# Minibinder mutations against a Flavobacterium DUF4406 protein

Our target was a DUF4406 domain-containing protein from Flavobacterium.

Target sequence: MKSTIHENQSLNKSMSKKIYIAGKITNEPFHHVVIKFKEAQTTIEKLGFEVVNPIVVVNNSTEPWESAMKTCLKAMLDCDGIVILPCWQLSRGAQIERQLAEDLDMMIFNYDSFGLKVLKARLCNNSQPLIQ

Starting binder: SELRRRVVARLEAIADSAPPEFQLKFRAVAFLAEYASPAELRELDALLDEAERRGGRGTSEGYQRLYNRLARVERRMFPGLDQ

A model of the two together, with the target as the first chain:
Amino acid sequence: MKSTIHENQSLNKSMSKKIYIAGKITNEPFHHVVIKFKEAQTTIEKLGFEVVNPIVVVNNSTEPWESAMKTCLKAMLDCDGIVILPCWQLSRGAQIERQLAEDLDMMIFNYDSFGLKVLKARLCNNSQPLIQ
Amino acid sequence: SELRRRVVARLEAIADSAPPEFQLKFRAVAFLAEYASPAELRELDALLDEAERRGGRGTSEGYQRLYNRLARVERRMFPGLDQ
Repeated sequence: MKSTIHENQSLNKSMSKKIYIAGKITNEPFHHVVIKFKEAQTTIEKLGFEVVNPIVVVNNSTEPWESAMKTCLKAMLDCDGIVILPCWQLSRGAQIERQLAEDLDMMIFNYDSFGLKVLKARLCNNSQPLIQ
Repeated sequence: SELRRRVVARLEAIADSAPPEFQLKFRAVAFLAEYASPAELRELDALLDEAERRGGRGTSEGYQRLYNRLARVERRMFPGLDQ
């Protein structure tokens, strides 16, 4: 009991939860998209999560949209939950990701102050609260 | 790696000194350089060296040209960004 919680947190760190970021990528200036996802990644990492960023996941100099989408979907399906950036409704890719996550009962969190608090409460440390 | 750290630091320095309309552009390039292959890092580093030799003036045209060349290398890494 004394140090067991500390050791469990170390083990849980090696099995930290993975969060996929979904949001609008197409039809925006390149640098705006990159910064948007970078800032979200940094914020979620500070909460203690491993982040899967679709900007980083897609890696092919000639890859068409469909192939990039499949690669991102594979990465998303390996995650414990997804965080949805604002304006996702304007993106065909993000709508596909959200719909699939809903259909598979994955955890979905909005990228806002409330959603990030819920994300932290639901997925951070998997440990049961010590006090009810 | 040393090469990655040097390239990222060079790009962040440009972002820090660039006119406001270019700062986010160079920060985006710097972020993606964290994930670049060694070959891509050498390309970015060479473009930075070339820009310094030209006396990359601090004109909008100079910043825009440098950004476009750097972004072209990185868009090859992430082709879905621009459709």

Every structure and every shift in binding described here was a computational prediction, and none was checked by experiment.

## Round 1: K25M and M77H

We began with two binder mutations, K25M in helix 2 and M77H in helix 4. K25 rested against the target's H31, while M77 grazed target residues V58, N59 and N60.

Computed binding went up, and this design became the parent. The pose shifted: M25 still met H31, and H77 brushed V58, N60 and S61. The binder's F31 gained the target's Q41, while its Q83 let go of T26. Methionine may suit a histidine ring by offering a flexible side chain without lysine's charge, but neither mutation could be credited alone.

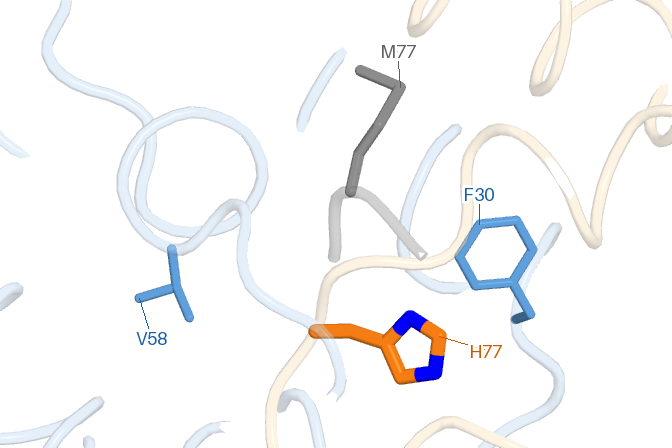
M77H near target F30 and V58, with the old binder laid onto the new pose, the old side chain gray, the new one orange and target residues blue. The close-ups each come from a single predicted structure, whose polar contacts are dashed; the text goes by what most predictions agree on, which may be fewer bonds.

## Round 2: G80A

Next came G80A, in the binder's C-terminal loop, where the glycine lightly touched the target's T26.

The mutation was predicted to weaken binding sharply, so glycine stayed. A80 found no lasting contact, and the binder's L32 lost the target's F30. Perhaps this loop needed a backbone shape that glycine adopts more easily than alanine.

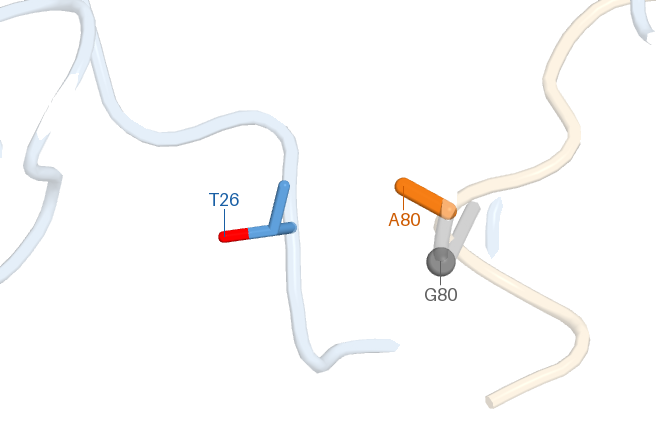
G80A beside target T26.

## Round 3: F31Y and Q83L

F31Y added a hydroxyl to a helix 2 ring that lay against target V34, K38, Q41 and V56. Q83L changed the binder's last residue, which had no regular partner.

Together they were predicted to be strongly deleterious and were dropped. The complex could no longer be modelled reliably. A hydroxyl might have fitted poorly in that enclosed spot, though Q83L could have contributed.

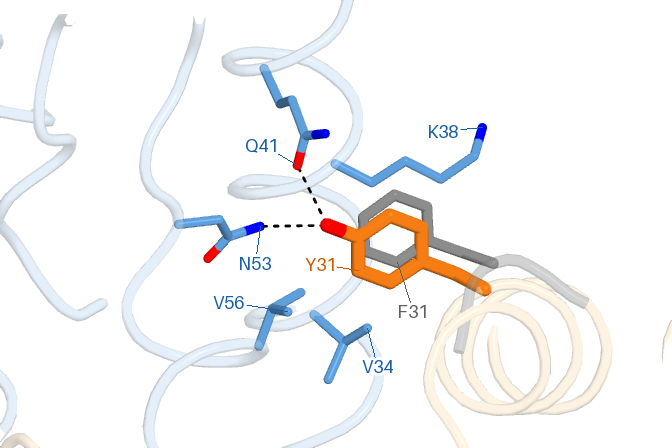
F31Y among target V34, K38, Q41, N53 and V56.

## Round 4: E74F

E74F replaced a glutamate in the binder's helix 4 that made no consistent contact with the target.

Here computed binding went up, giving us a new parent. F74 settled against target F30 and N59, and the binder's L32 also reached N59. The likely explanation was that an idle charge had given way to a ring able to cover an exposed aromatic side chain.

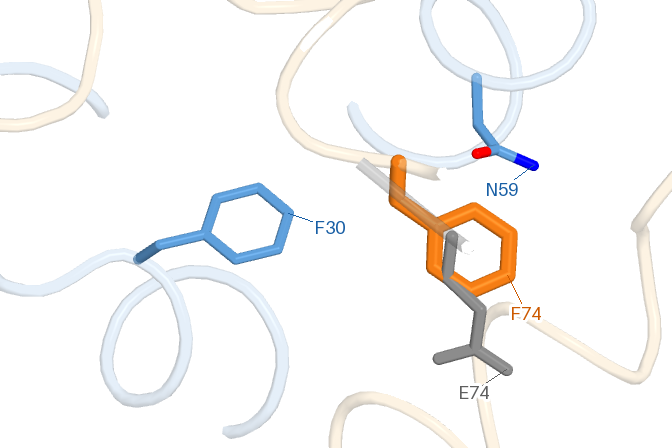
E74F with target F30 and N59.

## Round 5: S17Q

Over in the binder's helix 1, S17Q lengthened a polar residue that did not engage the target.

It was predicted to be neutral, and the parent kept its serine. Glutamine found no partner either, presumably because this position lay too far from the interface.

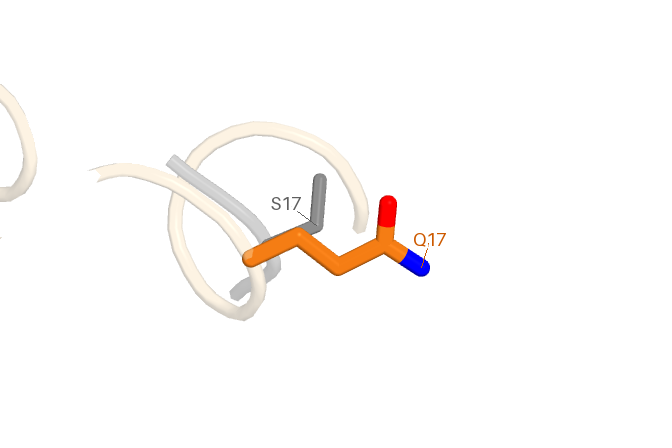
S17Q, with no target residue near enough to draw.

## Round 6: F74R and H77R

F74R and H77R put two arginines into helix 4. F74 had covered target F30 and N59. By now H77 leaned on target V58 and N59 and hydrogen-bonded to the backbone of N59 and S61.

Computed binding went down steeply, and the pair was discarded. R74 held no contact, R77 only skimmed target S61 and T62, and the binder's L32 lost N59. Long, charged chains apparently could not replace the two rings, although their separate costs were unknown.

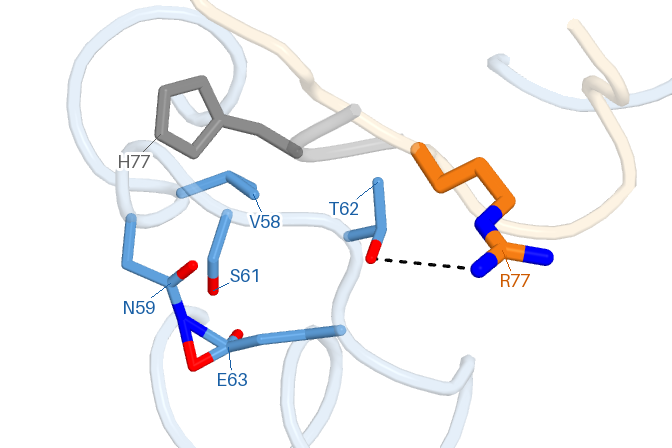
H77R near target V58, N59, S61, T62 and E63.

## Round 7: R27Q and G62E

R27Q changed a helix 2 residue that just reached the target's I35. G62E changed a helix 4 residue that stayed clear of the target.

This pair was predicted to be beneficial, and both mutations passed into the parent. The contacts did not explain why: Q27 still only grazed I35, E62 touched nothing consistently, and the binder's L32 and F74 both lost N59. Replacing glycine may have steadied the helix, or a less positive binder may have been favored.

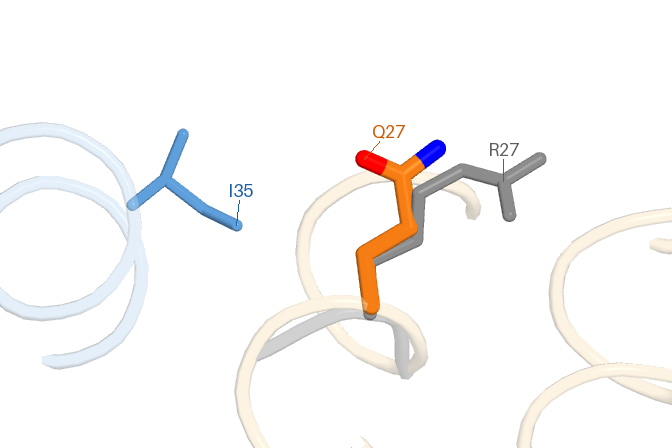
R27Q beside target I35.

## Round 8: L32R and Y35R

Now consider L32R and Y35R, both in helix 2. L32 sat against target F30 and V34, while Y35 lay on V56 and hydrogen-bonded to Q41.

The prediction was a large weakening of binding, and the parent stood. The binder took a different pose, with R32 contacting target L104 and hydrogen-bonding to its backbone. R35 met target D78, bonded to the backbone of C79 and formed a salt bridge with D80. Those new polar links evidently did not make up for leaving the largely hydrophobic site.

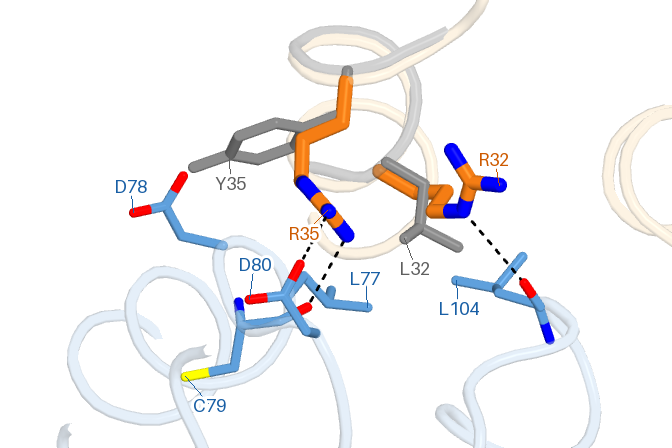
Y35R and L32R with target L77, D78, C79, D80 and L104, the old binder laid onto the new pose.

## Round 9: L81F

L81F enlarged a binder loop residue that nestled against target I25, T26 and W65.

Computed binding went down, so leucine was retained. F81 kept I25 and reached P29, F30 and V33, but gave up T26 and W65. The rigid ring probably could not occupy the leucine's niche and had to turn elsewhere.

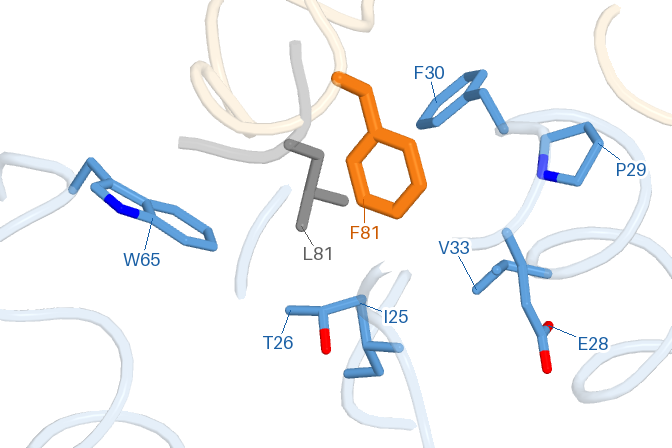
L81F among target I25, T26, E28, P29, F30, V33 and W65.

## Round 10: F31N and E40G

F31N swapped out the helix 2 ring that contacted target K38, Q41 and V56. E40G removed a helix 3 side chain that glanced off the target's N59.

The combination was predicted to be highly deleterious and went no further. As in round 3, no dependable pose emerged. Both rounds had made binder position 31 more polar, suggesting a need for a nonpolar ring, but both carried a second mutation, and glycine could have loosened helix 3.

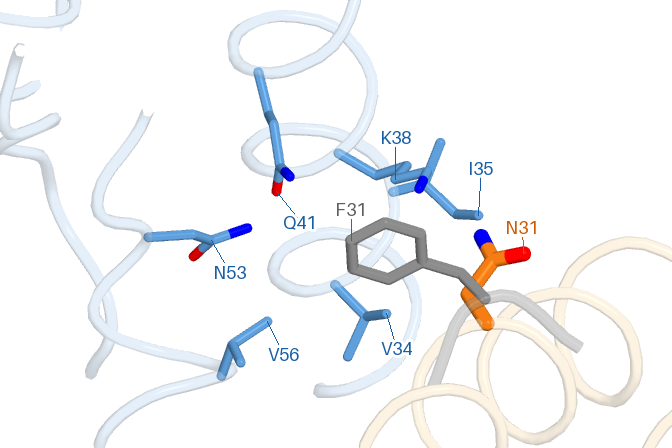
F31N among target V34, I35, K38, Q41, N53 and V56.

## Round 11: H77M and L81D

H77M restored the starting methionine in place of a histidine that touched target V58 and N59 and bonded to the N59 backbone. L81D put an acid in the binder loop, where leucine met target I25, T26 and W65.

We saw computed binding go down by a wide margin, and neither was kept. M77 held only V58, and D81 disengaged. The binder's F74 also lost F30, and its F78 lost W65. A lost hydrogen bond and a charge facing a greasy patch were both plausible causes.

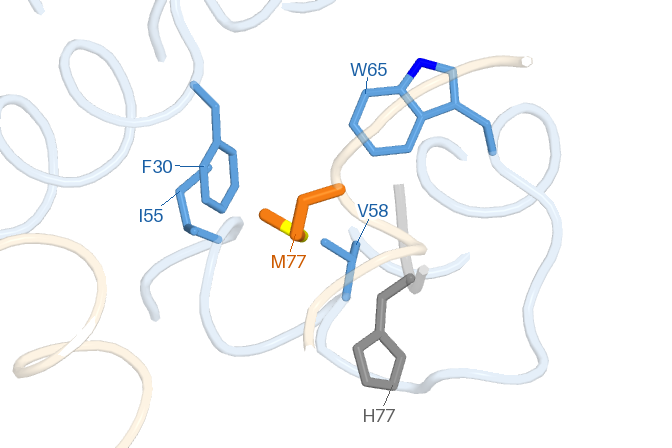
H77M with target F30, I55, V58 and W65, the old binder laid onto the new pose.

## Round 12: L24F and M25I

L24F and M25I altered neighbors in helix 2. L24 rested on the target's I35, and M25 on its H31.

They were predicted to weaken binding greatly, leaving the parent unchanged. Yet F24 touched target H31 and H32 as well as I35, and I25 kept H31. The contacts offered no explanation, though a bulky ring beside a beta-branched residue might have fitted the helix awkwardly.

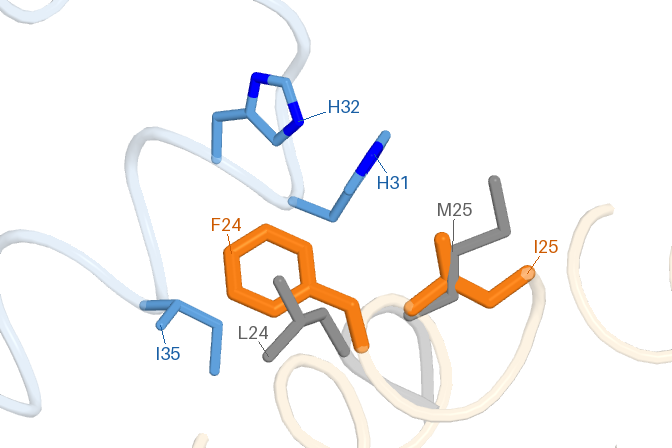
L24F and M25I facing target H31, H32 and I35.

## Round 13: Y35M

Y35M acted alone on the helix 2 tyrosine that covered target V56 and hydrogen-bonded to Q41.

Computed binding went far down, and tyrosine stayed. M35 kept V56 but not the bond to Q41. The binder's F31 gained V34, and its L81 traded W65 for F30. Hydrophobic contact alone seemed insufficient here; tyrosine's ring and hydroxyl may have helped fix the binder's orientation.

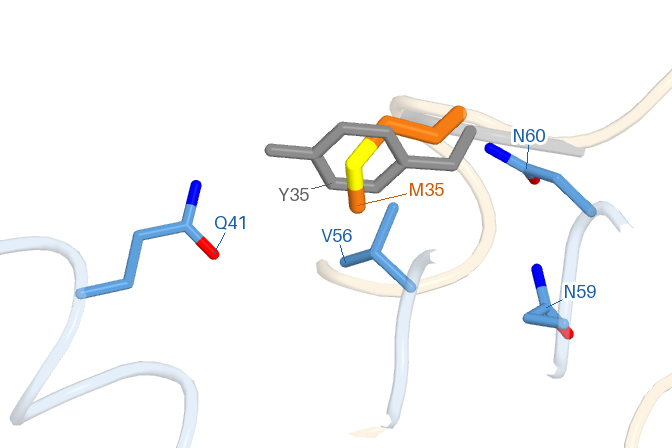
Y35M near target Q41, V56, N59 and N60.

## Round 14: L32A and R75F

L32A shortened a helix 2 residue lying against target F30 and V34. R75F replaced a helix 4 arginine that also leaned on F30.

This pair was predicted to be severely deleterious and was set aside. The pose shifted, with A32 only skimming F30 and N59 while F75 kept F30. Despite some new contacts, including binder A71 with F30, the binder's L24 lost I35, and its F31 and Y35 both lost Q41. Alanine may have left a gap, or the new ring may have nudged the binder aside.

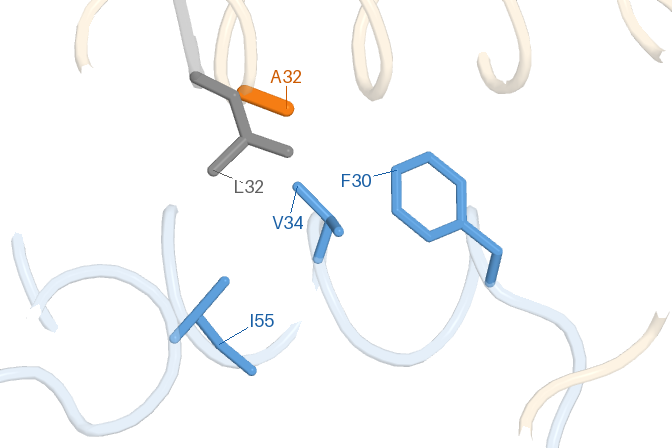
L32A with target F30, V34 and I55.

## Round 15: Q27R and F74N

Q27R brought arginine back to a binder position that grazed target I35. F74N put a small amide where the ring met target F30.

Binding was predicted to weaken substantially, so the parent remained. R27 and N74 kept those same partners, and H77 gained a bond to the target's S61 backbone, but binder F78 and P79 both lost W65. Asparagine probably covered F30 less well, though the arginine may have shared the cost.

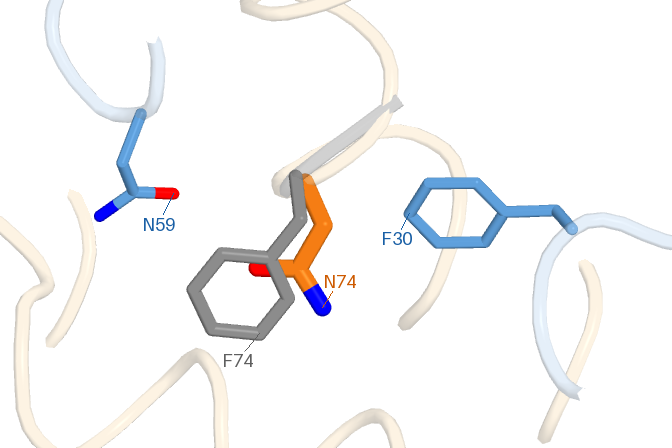
F74N beside target F30 and N59.

## Round 16: Y35W and F74W

Y35W and F74W enlarged two binder rings. Y35 contacted target V56 and bonded to Q41, and F74 contacted F30.

Again computed binding went down heavily, and both were rejected. W35 kept V56 and made a backbone hydrogen bond to N59, but lost Q41. W74 kept F30 and also bonded to N59. Meanwhile, binder F78 and L81 came away from W65. The bigger rings may have won local contacts at the expense of the loop's fit.

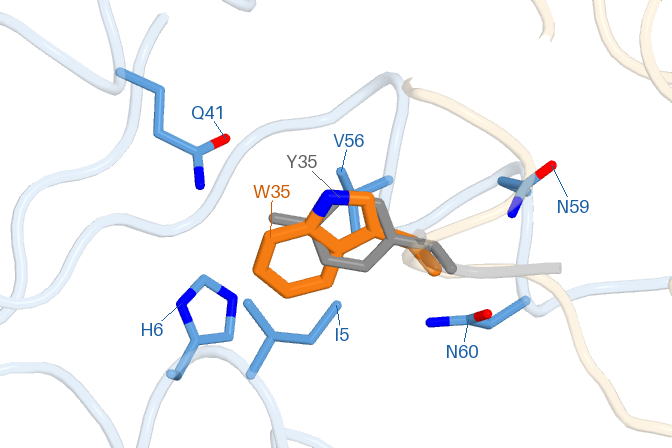
Y35W with target I5, H6, Q41, V56, N59 and N60.

## Round 17: L24F

L24F now appeared by itself, replacing the helix 2 leucine on the target's I35.

It was predicted to be deleterious, and leucine stayed. F24 touched only I35, so the extra bulk apparently bought nothing. The drop was smaller than in round 12, suggesting that M25I had added to the loss there.

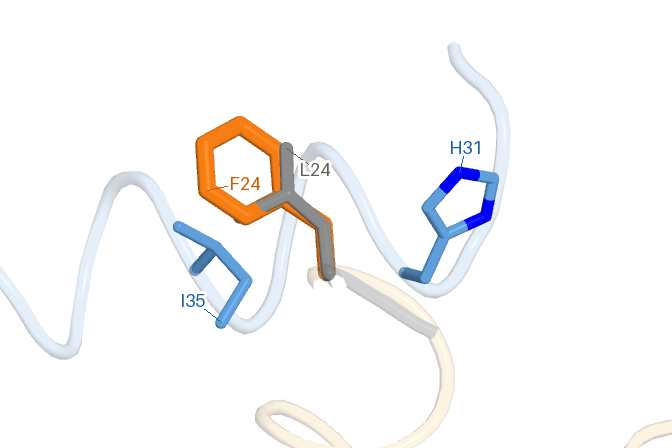
L24F near target H31 and I35.

## Round 18: F78Y

F78Y added a hydroxyl to a binder loop ring surrounded by target F30, I55, V58, N59 and W65.

The mutation was predicted to weaken binding and was not adopted. Y78 hydrogen-bonded to the I55 backbone and kept all its neighbors except N59, which the binder's F74 picked up. The binder's L81 lost W65. The new bond may not have repaid the cost of burying a hydroxyl and disturbing the loop.

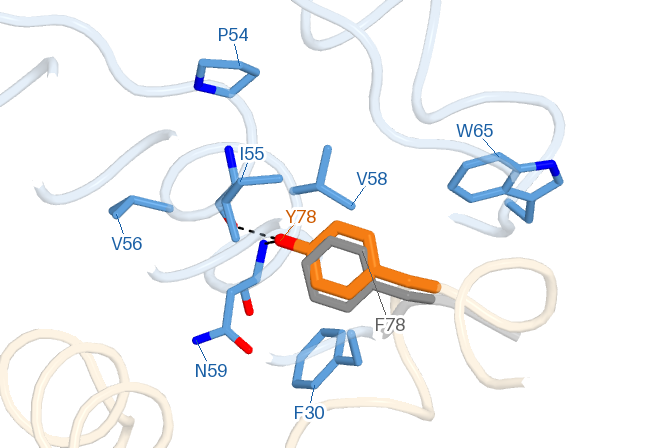
F78Y among target F30, P54, I55, V56, V58, N59 and W65.

## The resulting design

The best design came from round 7 and carried K25M, R27Q, G62E, E74F and M77H. Its interface was modelled with confidence, and its computed binding was far stronger than at the start.

Final binder: SELRRRVVARLEAIADSAPPEFQLMFQAVAFLAEYASPAELRELDALLDEAERRGGRGTSEEYQRLYNRLARVFRRHFPGLDQ

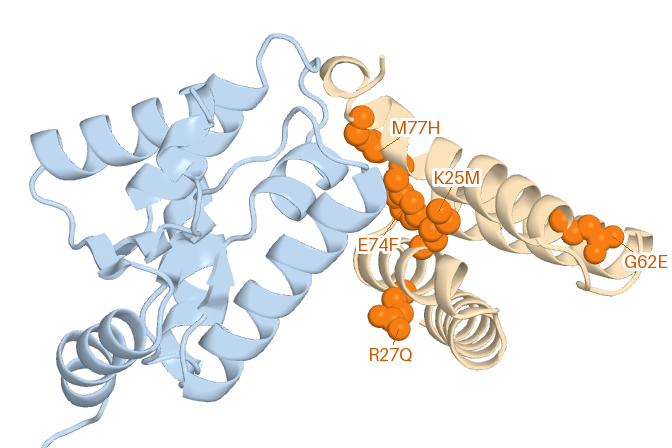
The whole final complex, with the target pale blue, the binder pale orange and side chains that differ from the start as orange spheres.

## What this target wanted

The predictions favored a mostly nonpolar face on binder helix 2: L24 on target I35, M25 on H31, a small A28 against H31, V34 and I35, F31 against K38, Q41 and V56, and L32 on F30 and V34. At binder position 35 they favored tyrosine, which both covered V56 and bonded to Q41.

From helix 4, they favored phenylalanine at 74 alongside R75 on target F30, with H77 bonding to the N59 backbone. In the binder loop, F78 filled the space among target F30, I55, V58, N59 and W65, while P79 and L81 also held W65, and position 80 did better as glycine. Q27 and E62 were favored as a pair, for reasons that remained unclear.

The predictions argued against new charges on the hydrophobic contacts, extra bulk at binder positions 24 and 81, and a hydroxyl at 78. They also disfavored designs that pulled the loop off the target's W65, even when new hydrogen bonds came in exchange.